# Fitting a nanobody to a DUF3846 protein

The starting design is a 117-residue nanobody, modelled against a DUF3846 domain-containing protein from Priestia aryabhattai. All structures and outcomes here are computed, not measured.

Target: MLKVIIVEPNEMPYVREIGDGLYCMRKIVGGYIECVNLGIGLTLVCNEEGKLNGLPPNRIVGGDVIAGTFFLTKREANTGDFVDLSELEIEMLMNDFCEFVIGR

Starting design: EVQLVESGGGLVQTGGSLRLSCTASGSISSFDHIGWYRQVPGTQYELVAGINRNDRIAYEDSVKGRFTISRDNAKNTLYLQMNSLKPEDTGMYYCAGLNLAYATDSWGQGTQVTVSS

Computed backbone of the complex, before any changes:
Amino acid sequence: MLKVIIVEPNEMPYVREIGDGLYCMRKIVGGYIECVNLGIGLTLVCNEEGKLNGLPPNRIVGGDVIAGTFFLTKREANTGDFVDLSELEIEMLMNDFCEFVIGR
Amino acid sequence: EVQLVESGGGLVQTGGSLRLSCTASGSISSFDHIGWYRQVPGTQYELVAGINRNDRIAYEDSVKGRFTISRDNAKNTLYLQMNSLKPEDTGMYYCAGLNLAYATDSWGQGTQVTVSS
């Protein structure tokens, strides 16, 4: 199980535990995954073809529009394995993405 | 690119205090969040305290009540007041900030904190 932050279009972010296999990740984003490194060990996982598949625009991150549901996770620097966000990281990130959404 | 420079580390006895400073070369308020990380050699970085652009603050449980993070946007400086220091607080302390719009981070070079028993 992997603790992540889910961000849906036009919704407030929320925390969820998900299966840590690619199948579970693809179900969340609705297709093949793309990983975007955000810095400080943080990774954004989104649909690789979200714009091509007409998924709704969600947020602007890294100078690009992310289409569809994405989630935030952490990757271990040496192995690249997905790892849990710490409770402190979750608290900080929830506040960050809450500020960018209609309804915040 | 915003540069971060830490200062204020040193050697202090158990129960002592230190104040760390982190000065940014640009606008410190441009970070979506900025915080203090610490590392003992051979371990992963640990976020100790963070503050976001709306002044929401969070602390790691082991430092709550002892450490206080603050930010002075006019001086582009982040502070960490560390009181009641313990040997377990020994480590290299880094100031680091995240900008989500550009998917970039900025790290200082670190300042050593050593707490003797």

Numbering runs sequentially along each chain, without an antibody numbering scheme.

The binder's CDR3 lies against target L38, G39, I40, D96 and F97, and hydrogen-bonds to the backbone of target I40, G62 and G63. Binder H33 in CDR1, A58 in CDR2 and framework L47 meet a target helix carrying L88, E91, M92 and D96. Each step swaps binder residues in the best design so far and is compared with it.

## Step 1: R53I/L98Y

Binder R53 in CDR2 has no steady target contact, while L98 in CDR3 rests on target I40. Does R53I/L98Y improve predicted complementarity at the interface?

Result: No, predicted binding worsens, and no reliable pose emerges. Tyrosine may be too bulky beside target I40, but either swap could be responsible.

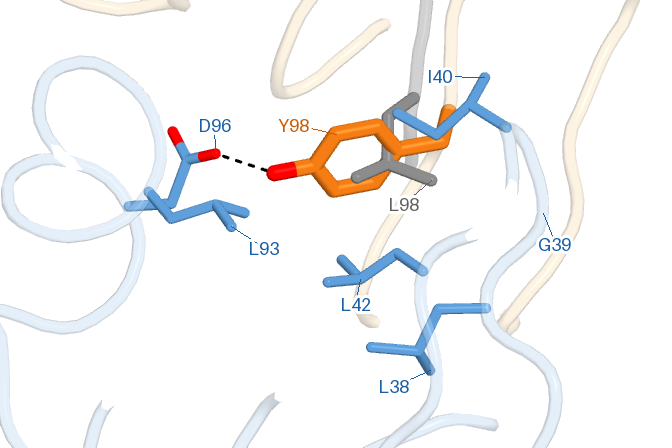
L98Y near target L38, G39, I40 and L42, with the old side chain gray, the new one orange and target residues blue. The close-ups each come from a single predicted structure, whose polar contacts are dashed; only those that persist from model to model count as bonds in the text.

## Step 2: L98I

Binder L98, against target I40, becomes its isomer isoleucine. What is the expected affinity change?

Result: None to speak of. I98 packs against target G39 and I40, while binder L100 takes over a contact with target L38 from A103. Similar size and hydrophobicity probably make the two isomers interchangeable here. Leucine stays.

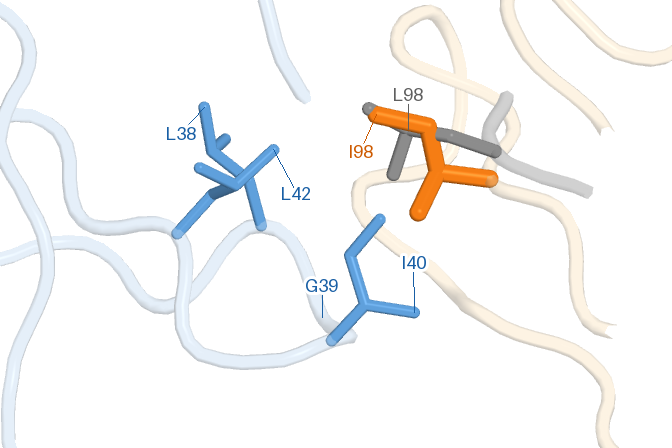
L98I beside target L38, G39, I40 and L42.

## Step 3: L100S

Binder L100 in CDR3 leans on target D96 and F97, and its backbone bonds to that of target G62. Is the L100S variant predicted to be a tighter or a looser binder?

Result: Looser, with no dependable pose. Serine can make the same backbone bond, so the likely loss is leucine's nonpolar bulk against target F97.

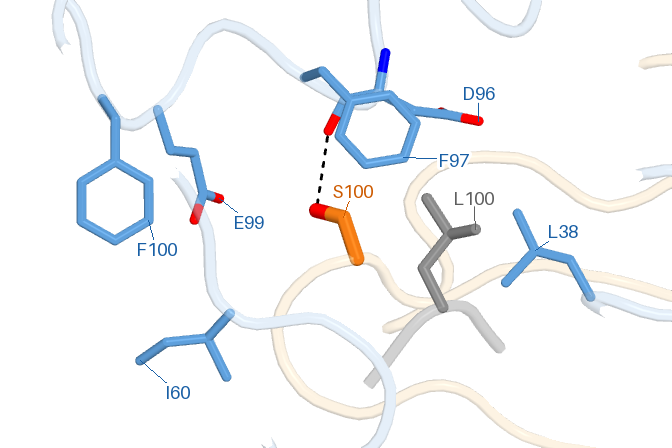
L100S among target residues including L38, D96 and F97.

## Step 4: Y59I/L98G

Binder Y59 in CDR2 only grazes target L88, and L98 sits on target I40. Good or bad for predicted binding: Y59I/L98G?

Result: Very bad, and the binder cannot be placed with confidence. Glycine leaves no side chain to cover target I40 and may loosen CDR3, though losing the tyrosine could also matter.

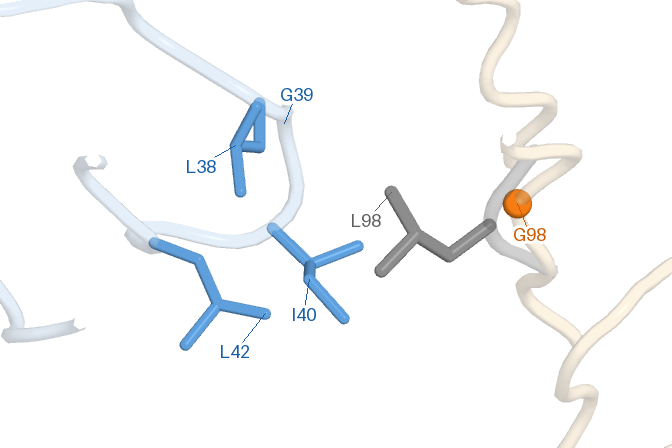
L98G near target L38, G39, I40 and L42, with the variant laid onto the earlier design's pose.

## Step 5: D32A

Binder D32 in CDR1 brushes target D96 and F100. True or false: D32A is predicted to favor binding.

Result: False; predicted binding is essentially unaffected. A32 still skims target D96, while binder A58 gains target L88 and A103 loses target L38. Removing one of two neighboring negative charges apparently achieves little alone, so the swap is dropped.

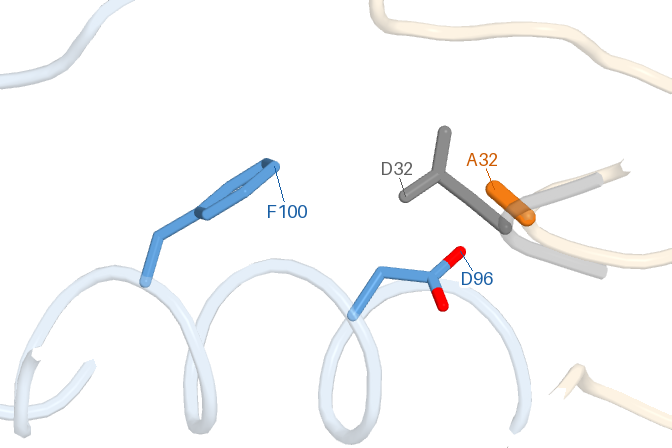
D32A beside target D96 and F100.

## Step 6: A101Q

Binder A101 in CDR3 makes backbone hydrogen bonds with target G62 and G63. Does A101Q improve the modelled fit?

Result: No, predicted binding is about the same. Q101 keeps those bonds, and binder A58 picks up target L88. A contact made through the main chain probably depends little on the side chain. Alanine stays.

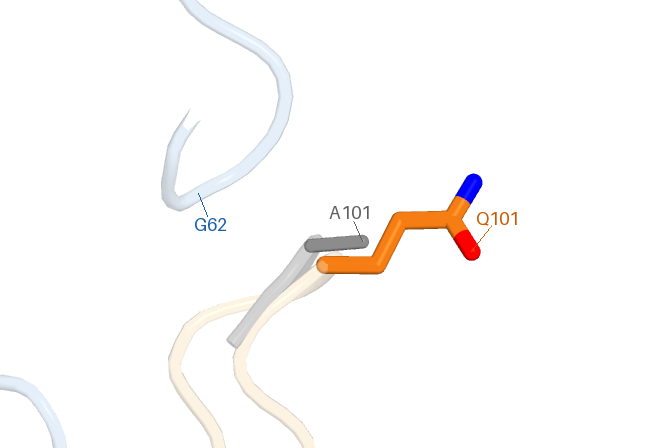
A101Q next to target G62.

## Step 7: G50R/A58R

In CDR2, binder G50 lies just within reach of target M92, and A58 packs against target E91. What affinity change is expected for G50R/A58R?

Result: A large decrease, with no trustworthy pose. Although arginine could pair with a glutamate, two long, charged side chains probably crowd the helix where very small ones sat. Their separate effects are unknown.

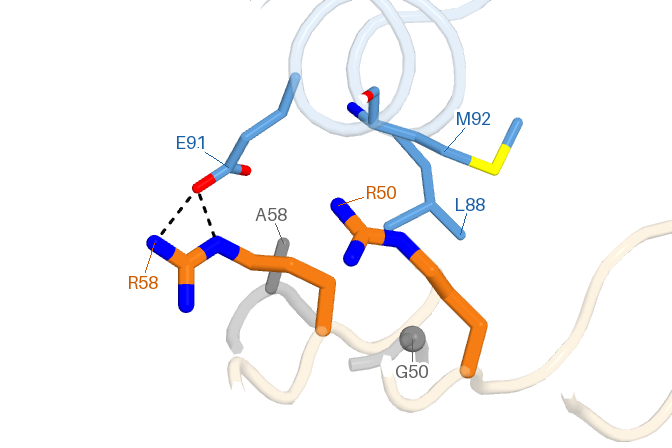
G50R and A58R facing target L88, E91 and M92.

## Step 8: L100A

Binder L100, which covers target D96 and F97 and bonds to the G62 backbone, becomes alanine. Is the variant predicted to bind more tightly or more loosely?

Result: More loosely, and its pose is uncertain. Alanine is nonpolar yet fares poorly, as serine does, suggesting that this position needs enough bulk to reach the target.

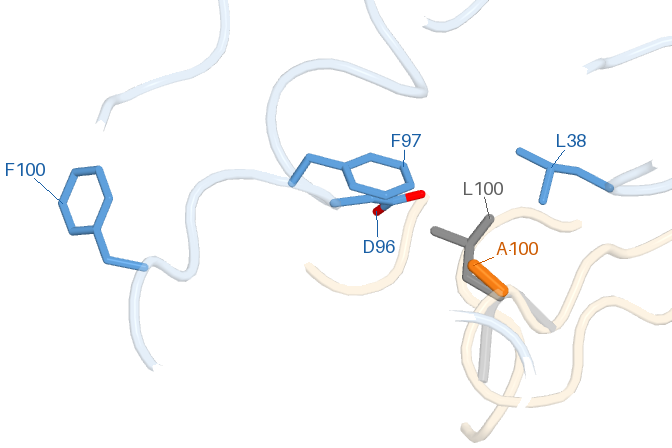
L100A near target L38, D96, F97 and F100.

## Step 9: D32N/R56L

Binder D32 lightly touches target D96 and F100, and R56 in CDR2 lightly touches target N95. Good or bad for predicted binding: D32N/R56L?

Result: Good, and both swaps are carried forward. L56 packs against target E91 and N95, while N32 remains at the edge of target D96. Binder N52 and N54 gain hydrogen bonds to target N95, and H33 reaches target L93. Leucine may seat CDR2 more closely on the helix, and asparagine removes a charge near an acidic residue, but neither swap is tested alone.

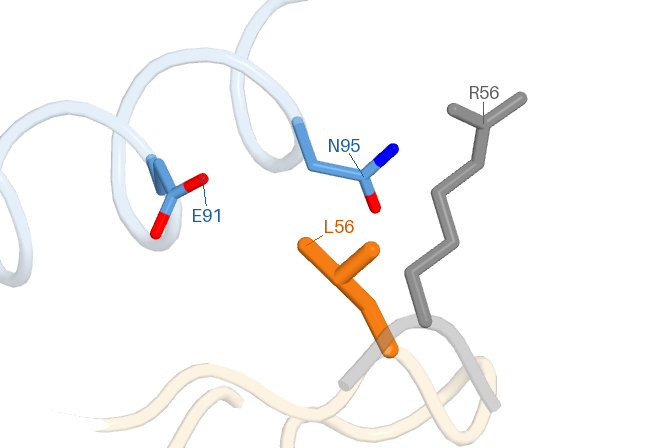
R56L beside target E91 and N95.

## Step 10: N32T/A103Q

Binder N32 grazes target D96, and A103 in CDR3 rests on target L38. True or false: N32T/A103Q is expected to favor binding.

Result: False; it is expected to disfavor binding. T32 still grazes target D96, and Q103 contacts target L38 and G62. Binder L98 loses target L38, and A101 loses its backbone bond to target G63. A polar amide may suit the leucine surface poorly, or threonine may suit CDR1 less well; the contacts do not settle it.

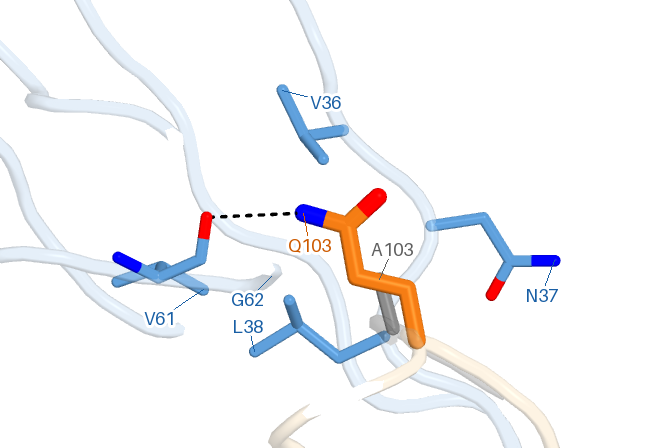
A103Q near target V36, N37, L38, V61 and G62.

## Step 11: A58G

Binder A58 now packs against target L88 and E91. Does A58G improve predicted complementarity?

Result: Yes, predicted binding improves, and G58 is kept. It only skims target L88, E91 and M92. Binder H33 loses target L93, L98 loses target G39, and N54 loses its bond to target N95. These losses do not explain the gain; perhaps removing the methyl group lets the helix settle more comfortably.

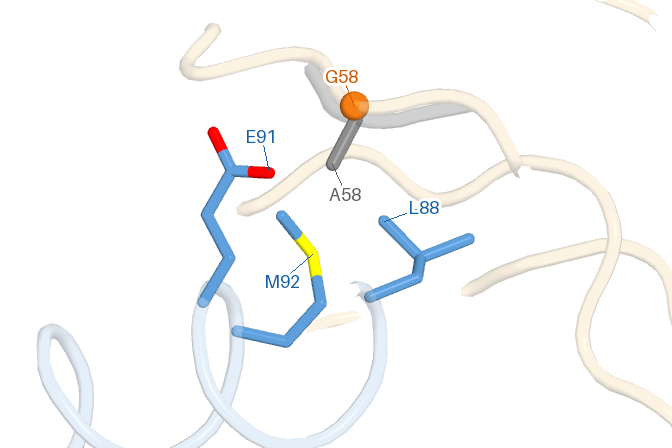
A58G facing target L88, E91 and M92.

## Step 12: G50E/Y59G

Binder G50 has slight contact with target L88 and M92, and Y59 with target L88. What is the expected affinity change for G50E/Y59G?

Result: A large decrease. E50 presses on target L88 and M92, and G59 still grazes L88. CDR3 gains contacts, but binder Q44 and L47 lose their packing on target E76 and E89, respectively. Burying a charge against nonpolar residues is probably costly, and removing the tyrosine may also unsettle the binder's fold.

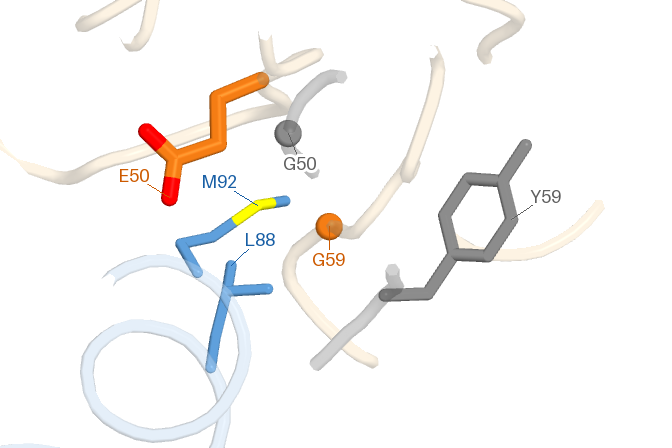
G50E and Y59G near target L88 and M92.

## Step 13: L100I

Binder L100 still lies on target D96 and F97, with a backbone bond to target G62. Is L100I predicted to be tighter or looser?

Result: Neither; predicted affinity roughly matches the best design so far. I100 keeps these contacts and adds target V61, while binder A101 regains a backbone bond to target G62. Isoleucine presumably supplies the bulk that serine and alanine lack. Leucine stays.

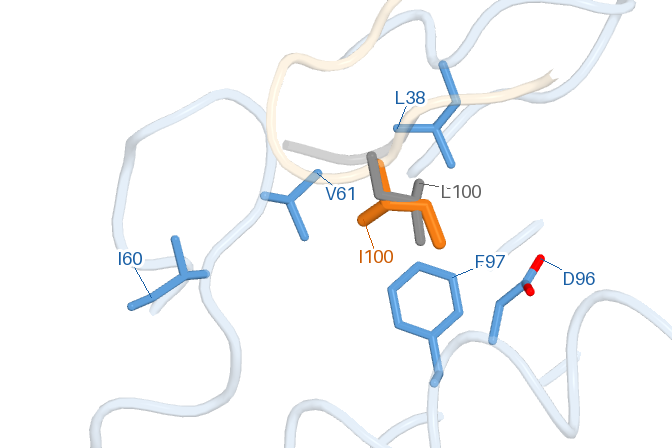
L100I among target L38, I60, V61, D96 and F97.

## Step 14: G50N

Binder G50, on the fringe of target L88 and M92, becomes asparagine. Good or bad for predicted binding?

Result: Neither, so glycine stays. N50 packs against target M92, and CDR3 shuffles its contacts around target L38 and G39. There is evidently room for a modest, neutral side chain. Charge or greater length may be the trouble with arginine and glutamate, though each comes with a second swap.

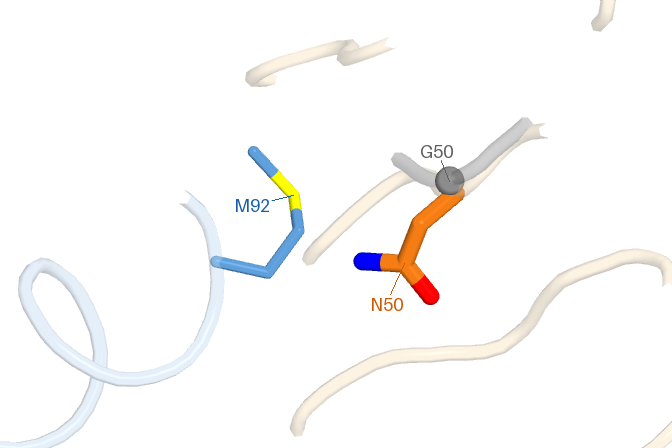
G50N beside target M92.

## Step 15: I51V

Binder I51 in CDR2 has only marginal contact with target M92. True or false: I51V is predicted to favor binding.

Result: False; predicted binding hardly changes. V51 is just as marginal, so trimming one carbon probably has little bearing on the interface. Isoleucine stays.

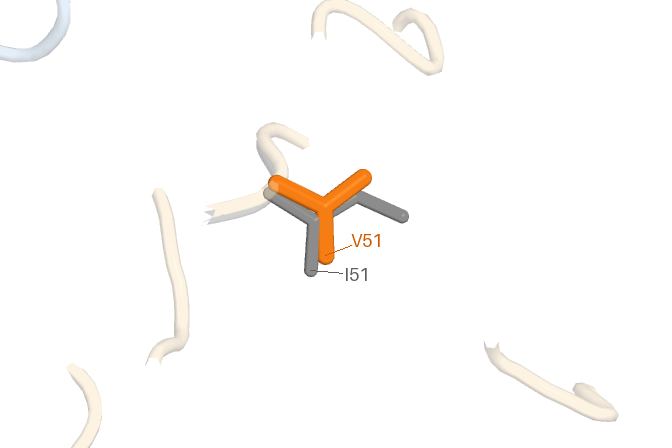
I51V, with no target residue close enough to be drawn.

## Step 16: A101S

Binder A101 now makes a backbone hydrogen bond with target G63. Does A101S improve the modelled interface?

Result: No, predicted binding is about unchanged, and alanine stays. S101 keeps the bond. As with glutamine, the main chain seems to do the work.

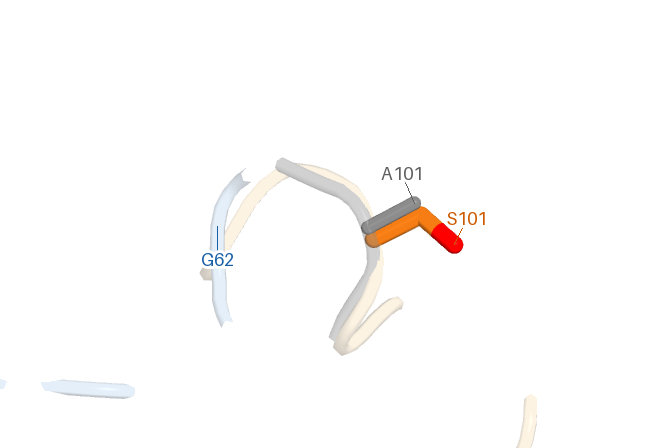
A101S next to target G62.

## Step 17: A103M

Binder A103 now only brushes target N37, L38, V61 and G62. What affinity change is expected for A103M?

Result: None of note, so alanine stays. M103 packs against target V36, L38, V61 and G62, and binder L98 and L100 gain target G39 and L38, respectively. However, binder L56 loses target N95, L98 loses target L38, and A101 loses its bond to target G63. Gains and losses may cancel. The last two losses also occur in step 10, so they alone probably do not explain that decline.

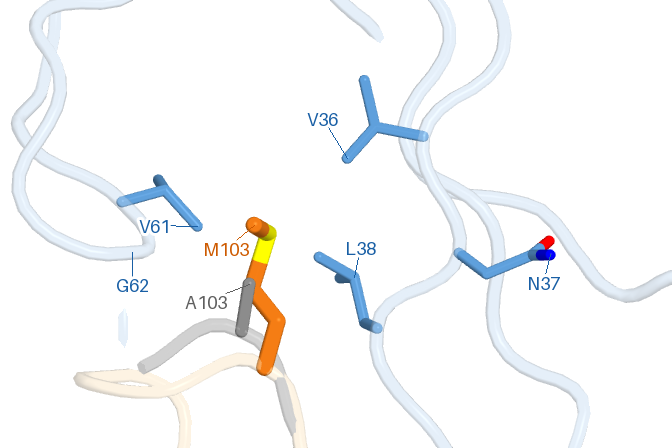
A103M among target V36, N37, L38, V61 and G62.

## Step 18: H33M

Binder H33 in CDR1 packs against target M92 and hydrogen-bonds to target D96. Is H33M predicted to be a tighter or a looser binder?

Result: Tighter, and the swap is kept. M33 retains target M92, while binder N32 now packs against and hydrogen-bonds to target D96. Binder N52 bonds to the backbone of target M92, although L56 loses target N95 and L98 loses target L38. Flexible, nonpolar methionine probably suits the surface around M92, with its neighbor taking over the polar role.

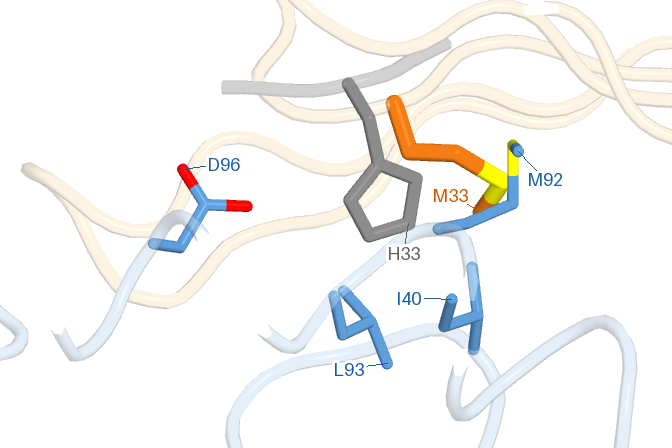
H33M near target I40, M92, L93 and D96.

## The final design and what the target favors

The best design overall is D32N/H33M/R56L/A58G. It is predicted to bind far better than the starting design, and its modelled interface is confident.

Final design: EVQLVESGGGLVQTGGSLRLSCTASGSISSFNMIGWYRQVPGTQYELVAGINRNDLIGYEDSVKGRFTISRDNAKNTLYLQMNSLKPEDTGMYYCAGLNLAYATDSWGQGTQVTVSS

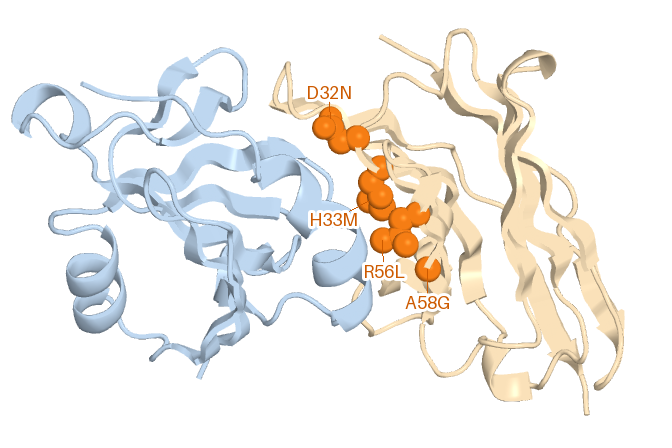
The whole final complex, with the target pale blue, the binder pale orange and side chains that differ from the start as orange spheres.

In CDR3, the predictions favor leucine or isoleucine at binder 98, against target G39 and I40, and at binder 100, against target D96 and F97. Binder W107 also covers target I40, while A101 and D105 bond to the target backbone at G63 and I40. Extra side-chain bulk at binder 101 or 103 brings no predicted gain.

Along the target helix, the predictions favor methionine at binder 33 against M92, and glycine at binder 58. They also favor the pair of binder N32, bonding to target D96, and L56, lying on target E91 and M92. Binder N52 and L47 add further contacts with this helix.

The clearest thing to avoid is a small side chain at binder 100. Tyrosine or glycine at 98, charged residues at 50, arginine at 58, replacement of Y59, and the N32T/A103Q pair also accompany weaker predicted binding, though all are seen only in double swaps.